The binder, a small three-helix protein, covers a patch of an FKBP-type peptidyl-prolyl cis-trans isomerase from Muribaculaceae made up of an exposed strand, a short helix and the surrounding loops. The structures here are modeled rather than measured, so every effect on binding is a prediction.

Target: MENAGEGEKVKDNDRVVVNYKGSFTNGHVFDASEKHGGTATFSPSNVVPGFGEGLKMLSKGGKATLYIPGKLAYGVHGNPGAGIGPNQMLVFEVEVVDINPNK

Starting binder: SSEEEEQELAQLAFMLMLLEIMLNDPETNIEDIREAFYHFWKKMVKLYEKLKDNEEFKEIARDYMELMARFKKKEEEEENQ

Here is the predicted structure of the unmutated complex.
């Protein structure tokens, strides 16, 4: 983790605005906020458990690189639509841009 | 600041927990585990001068070395199969 950010930490049901990049350990990028027009907004409770818990360690402006074991991601089934196989470890680079914007 | 250091230590502890989870999971690819351990090591090196005298950081470092020993044993077992 590069830094934690400042202020209150992300909570389970917060709407969190992030820049993120998801890759495998070999560098292959399977997803990124950039592919969706810039930042993305989601709640920790609506993403894979390992990523959600990692987000809750951050505050606004926080950055981290998270190595998420498959068990805490898509597990034995993977996510074939995203090209993610069984038991695949995911590497998430994430920056919290804002928390609960306009609220 | 002391609050900033506490948050950095909490994040390291979380990352260390992730390392243990992946070690305990026979389905996690050994090469992926190696990359995760290397990343954690680099993070510890970056924080060393700041945190070297902090007791929690020293505990984290000792726990990491224990996990590394377990990882080396796991590597040896897979190499012999």

The binder's first helix runs from the target's Ala4 past Met57 to Pro69, while its second lies over the target's Thr25, Thr65 and Tyr67. Each mutant is built on the current lead, initially this starting design, and compared with it.

## Position 7

With lysine in place of Gln7, predicted recognition of the target improves. The glutamine in the first helix rests against the target's Ala4 and Lys9. Lysine keeps the Ala4 contact and hydrogen bonds to Ser59 and the Gly7 backbone, probably because its long, charged side chain reaches these loop oxygens well. Binder Leu18 also settles against target Pro69. This mutant becomes the current lead.

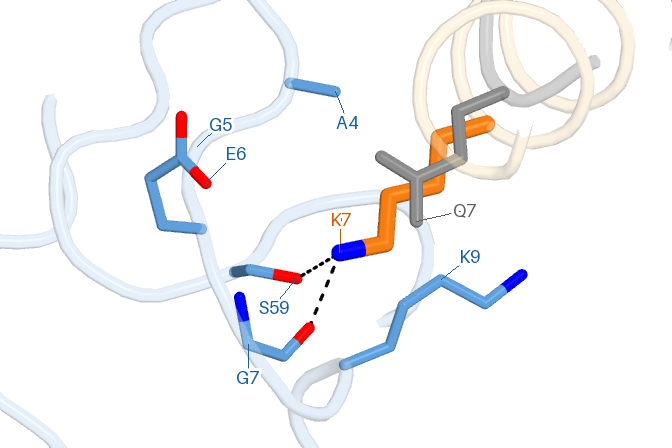
Lysine (orange) in place of Gln7 (gray), with target residues including Ala4, Gly7 and Ser59 in blue. Each close-up shows one of several predicted models, with close polar atoms joined by dashes; the text counts only contacts that most of the models share.

## Position 39

Phenylalanine in place of His39 seems to hurt badly in the model. The histidine, in the second helix, lies against the target's Thr65 and Tyr67, and the mutant has no reliable placement. An aromatic ring alone is evidently not enough; histidine's size or polarity may matter.

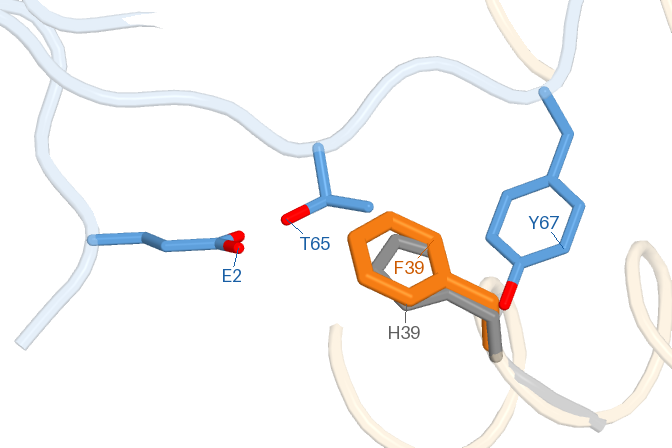
Phenylalanine in place of His39, overlaid on the earlier pose near target Thr65 and Tyr67.

## Position 36

All told, the mutant with phenylalanine in place of Ala36 is predicted to bind far more weakly. The alanine's methyl group sits against the target's Tyr67, where a ring probably has too little room, and the mutant cannot be positioned with confidence.

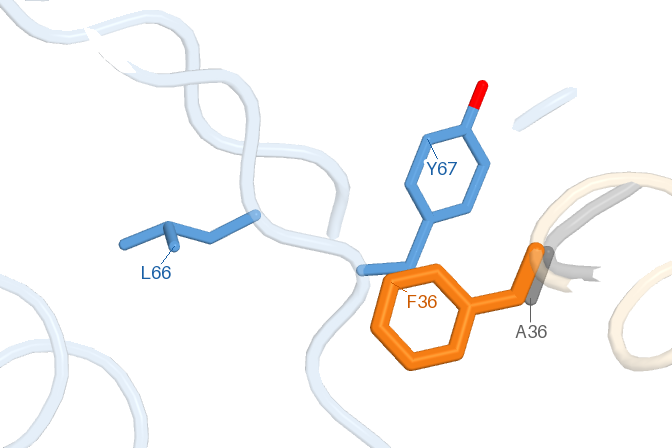
Phenylalanine in place of Ala36, overlaid on the earlier pose beside target Leu66 and Tyr67.

## Positions 29 and 79

With serine in place of Asn29 and alanine in place of Glu79, the computed strength of binding shrinks sharply. Neither the loop position 29 nor position 79 in the third helix touches the target consistently, before or after, so the contacts offer no explanation.

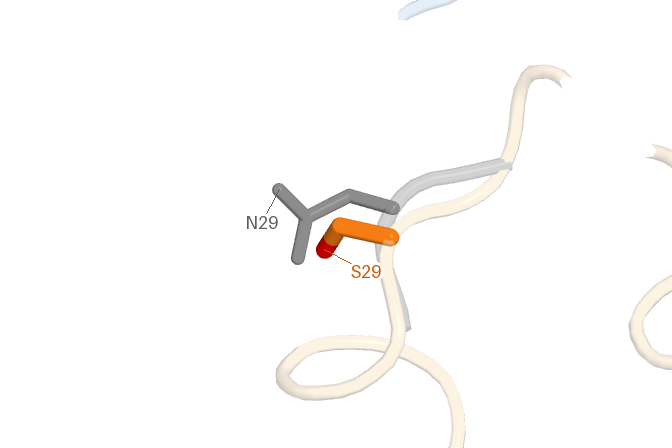
Serine in place of Asn29, with no target residue close enough to draw.

## Positions 35 and 36

Leucine in place of Glu35, with methionine in place of Ala36, presumably makes the binder far inferior to the current lead. The original residues meet the target's Thr25 and Tyr67, respectively, and the mutant's placement is uncertain. Crowding at 36 is plausible again, though the leucine could contribute.

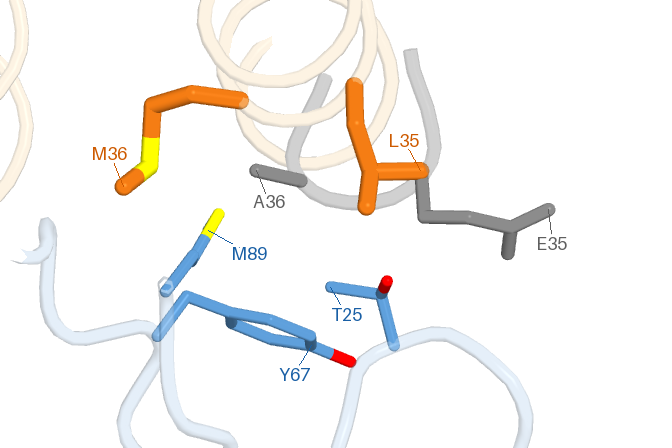
Leucine in place of Glu35 and methionine in place of Ala36, with target Thr25, Tyr67 and Met89.

## Positions 33 and 39

What glutamate in place of Ile33 and serine in place of His39 produce is much weaker predicted binding. Ile33 only grazes the target's Met89, whereas His39 covers Thr65 and Tyr67. No convincing complex emerges. Serine may be too small to cover the strand, or the new charge may unsettle the second helix.

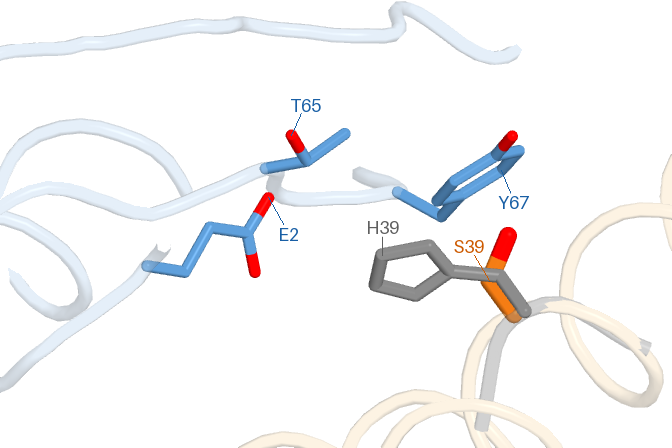
Serine in place of His39, overlaid on the earlier pose near target Thr65 and Tyr67.

## Positions 15, 22 and 79

With tyrosine in place of Met15 and alanine in place of both Met22 and Glu79, modeled recognition improves over the current lead. Met15 only brushes the target's Thr65 and Leu66, whereas tyrosine, offering both a ring and a hydroxyl, lies against Leu66 and hydrogen bonds to Glu2. Ala22 keeps the methionine's contact with target Pro69 but gives up Met89, and binder Asp32 gains a hydrogen bond to target Gln88. Position 79 stays out of contact.

The credit cannot be divided, and all three mutations carry forward. Since Ala79 is tolerated here, Ser29 becomes the likelier cause of the earlier loss.

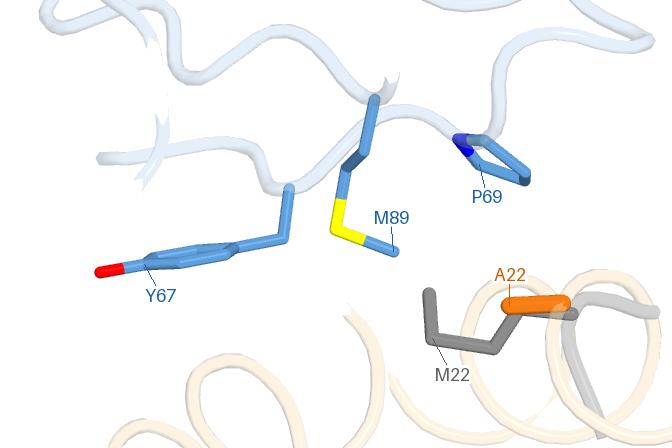
Alanine in place of Met22, with target Tyr67, Pro69 and Met89.

## Position 32

Proline in place of Asp32 seems to hurt the predicted binding greatly. Both residues touch the target's Thr25 and Met89, but proline cannot make the aspartate's hydrogen bonds to Thr25 and Gln88. Those bonds probably matter, although proline may also distort the second helix.

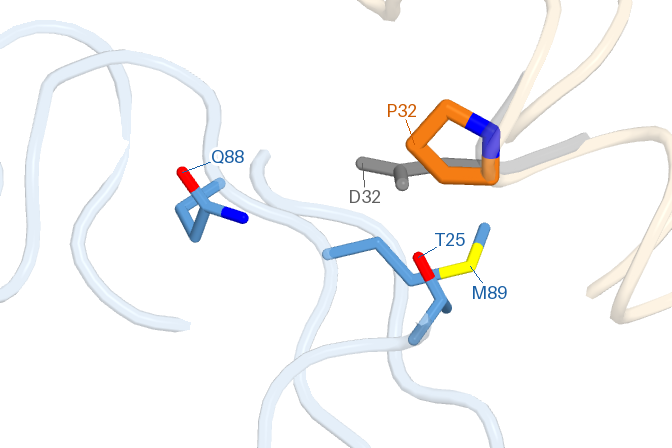
Proline in place of Asp32, with target Thr25, Gln88 and Met89.

## Positions 18 and 32

Overall, the mutant with isoleucine in place of Leu18 and glutamate in place of Asp32 is expected to bind much more weakly. Leu18 rests on the target's Pro69 and Asp32 bonds to Thr25 and Gln88, but the mutant finds no dependable pose. Both mutations preserve chemistry, which suggests that branching at 18 or length at 32 is tightly constrained.

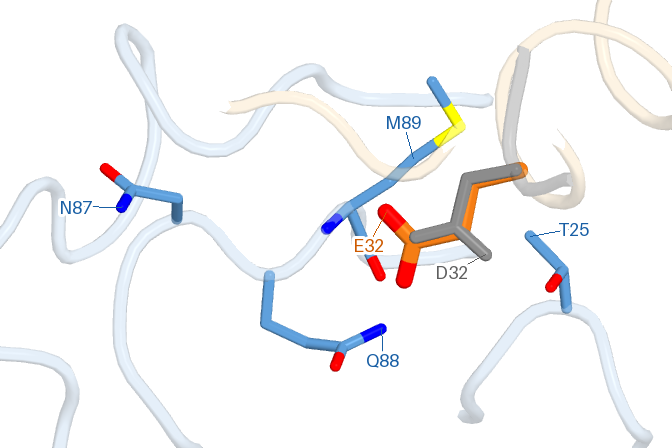
Glutamate in place of Asp32, overlaid on the earlier pose near target Thr25, Gln88 and Met89.

## Positions 11 and 25

For glutamate in place of Gln11 with asparagine in place of Asp25, predicted binding strength falls steeply. Gln11 touches the target's Ala4, and the binder's loop residue Asp25 just reaches target Lys71. The mutant's position is unresolved. A charge near the target's Met57 and Leu58 could be costly, as could losing an attraction to Lys71.

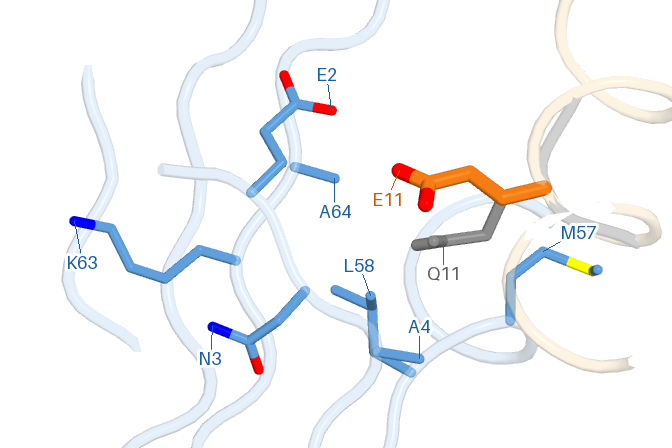
Glutamate in place of Gln11, overlaid on the earlier pose near target Ala4, Met57 and Leu58.

## Positions 7 and 27

Isoleucine in place of Lys7, with threonine in place of Glu27, presumably leaves the binder inferior to the current lead. Lysine's hydrogen bonds to the target backbone at Gly5 and Gly7 vanish, and isoleucine hardly reaches Ala4, which binder Gln11 also stops touching. Thr27 keeps the glutamate's contact with target Asn87, so position 7 is the likelier cause.

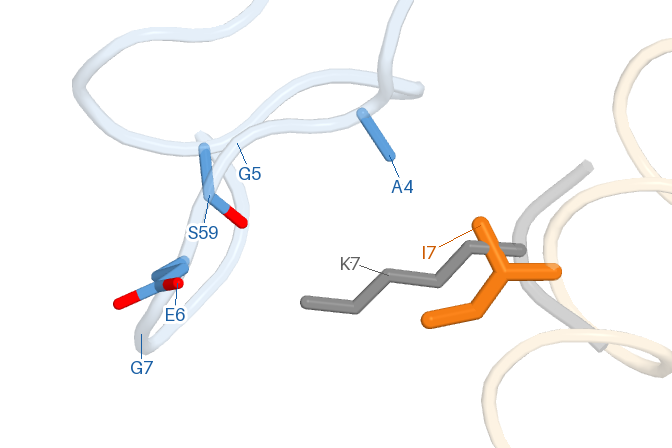
Isoleucine in place of Lys7, with target Ala4, Gly5, Gly7 and Ser59.

## Position 22

Glycine in place of Ala22 produces essentially unaltered predicted binding. Without the methyl group, contact with the target's Pro69 becomes marginal, suggesting that it contributes little. The current lead keeps alanine.

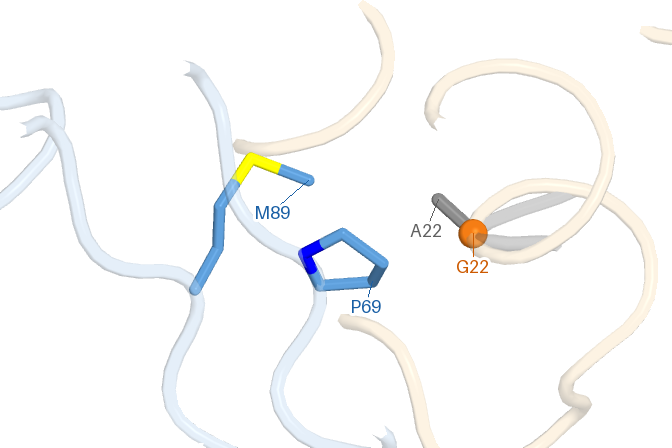
Glycine in place of Ala22, with target Pro69 and Met89.

## Positions 10, 18 and 25

With leucine in place of Ala10, tryptophan in place of Leu18 and glycine in place of Asp25, computed recognition is far poorer. Ala10 and Asp25 only skim the target's Met57 and Lys71, while Leu18 sits on Pro69. The model cannot settle on a complex. Tryptophan may overfill the space by Pro69, but any of the three could be responsible.

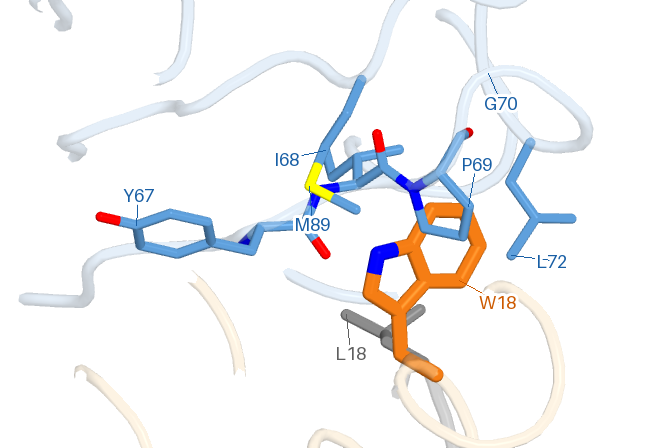
Tryptophan in place of Leu18, overlaid on the earlier pose near target Tyr67, Pro69 and Leu72.

## Position 36

Tyrosine in place of Ala36 seems to hurt severely in the prediction. Like alanine, it touches the target's Tyr67 and Met89, but binder Tyr15 loses target Leu66 and binder Asp32 loses its bond to target Gln88. The ring appears to fit only at the expense of contacts elsewhere.

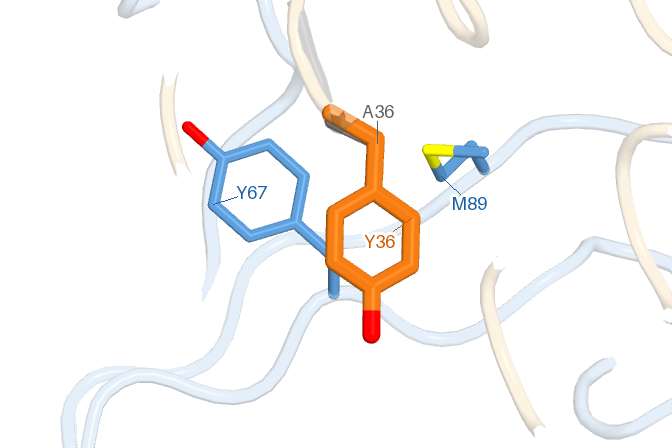
Tyrosine in place of Ala36, with target Tyr67 and Met89.

## Positions 14, 15 and 18

All told, methionine in place of Phe14, tryptophan in place of Tyr15 and isoleucine in place of Leu18 give far weaker modeled binding. Phe14 lies on the target helix at Glu53, Gly54 and Met57, Tyr15 engages Glu2 and Leu66, and Leu18 meets Pro69. No trustworthy pose remains, perhaps because three fitted shapes change at once.

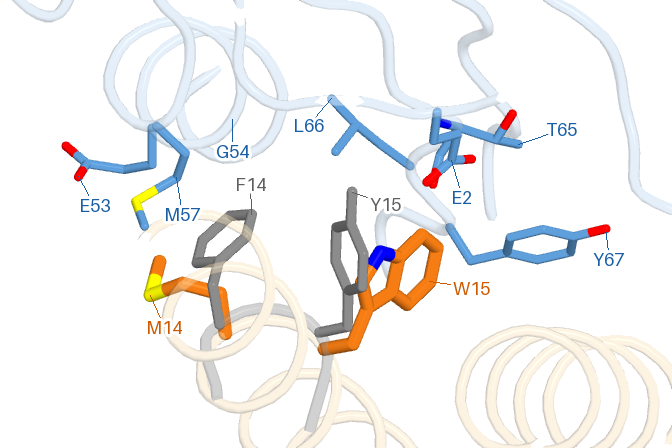
Methionine in place of Phe14 and tryptophan in place of Tyr15, overlaid on the earlier pose near target Glu2, Gly54, Met57 and Leu66.

## Positions 33, 35 and 36

With arginine in place of Ile33, aspartate in place of Glu35 and valine in place of Ala36, expected binding strength drops markedly. The original residues line the second helix against the target's Met89, Thr25 and Tyr67, and the mutant has no clear docking position. Even valine may be too bulky at 36, though its effect is not isolated.

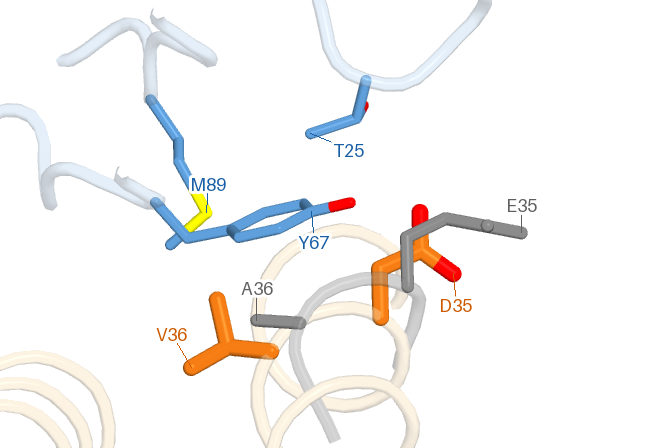
Aspartate in place of Glu35 and valine in place of Ala36, with target Thr25, Tyr67 and Met89.

## Positions 4 and 11

Methionine in place of Glu4, with leucine in place of Gln11, presumably makes the binder superior to the current lead. Position 4 goes from no consistent contact to brushing the target's Gly5 and Glu6. Leucine trades the glutamine's contact with target Ala4 for Met57 and Leu58. That hydrophobic match is the likelier source of the gain, and it agrees with the poor showing of the Glu11 mutant, but neither mutation appears alone. Both are kept.

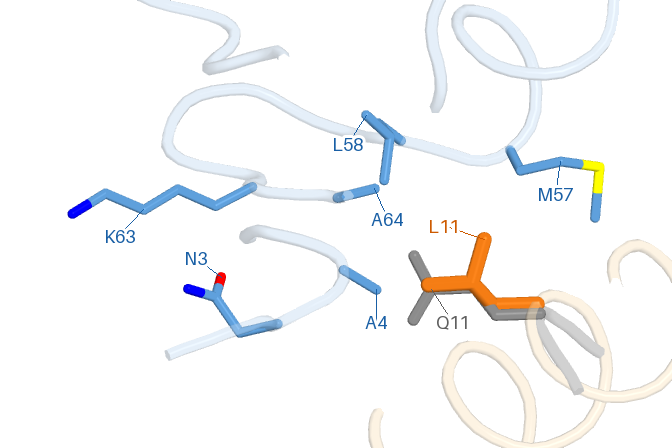
Leucine in place of Gln11, with target Ala4, Met57 and Leu58.

## What the target wants

That mutant is the best design overall, with a confidently modeled interface and far better predicted binding than the start. It carries Met4, Lys7, Leu11, Tyr15, Ala22 and Ala79.

Final binder: SSEMEEKELALLAFYLMLLEIALNDPETNIEDIREAFYHFWKKMVKLYEKLKDNEEFKEIARDYMELMARFKKKEEEEANQ

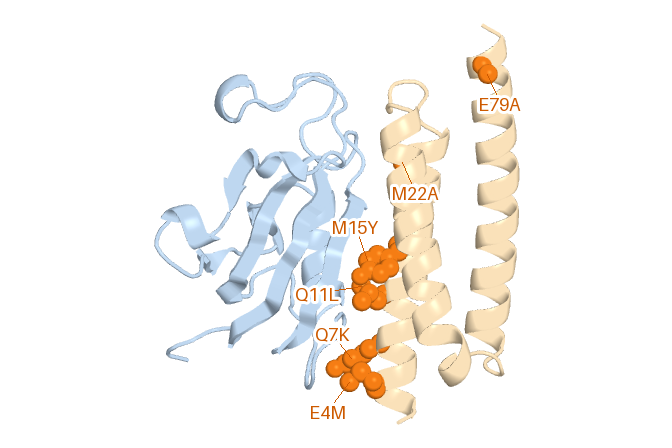
The final complex, with the target pale blue, the binder pale orange and the mutated side chains as orange spheres.

Along the binder's first helix, the predictions favor a long hydrogen-bond donor, Lys7, for the target's Gly5, Gly7 and Ser59, followed by a largely hydrophobic stripe. Leu11 and Phe14 cover the target's Met57 region, Tyr15 spans Leu66 and Glu2, and Leu18 and Ile21 meet Pro69. Position 22 can be small.

On the second helix they favor Asp32 bonding to the target's Thr25, a small Ala36 against Tyr67, and His39 over the strand. In the final model, binder Glu35 also touches target Thr25, and binder Lys43 forms a salt bridge with target Glu2.

The clearest things to avoid are large rings at 36, proline at 32 and phenylalanine at 39. A negative charge at 11, reshaping Leu18 and replacing Asn29 also look unfavorable, though those mutations only ever appear alongside others.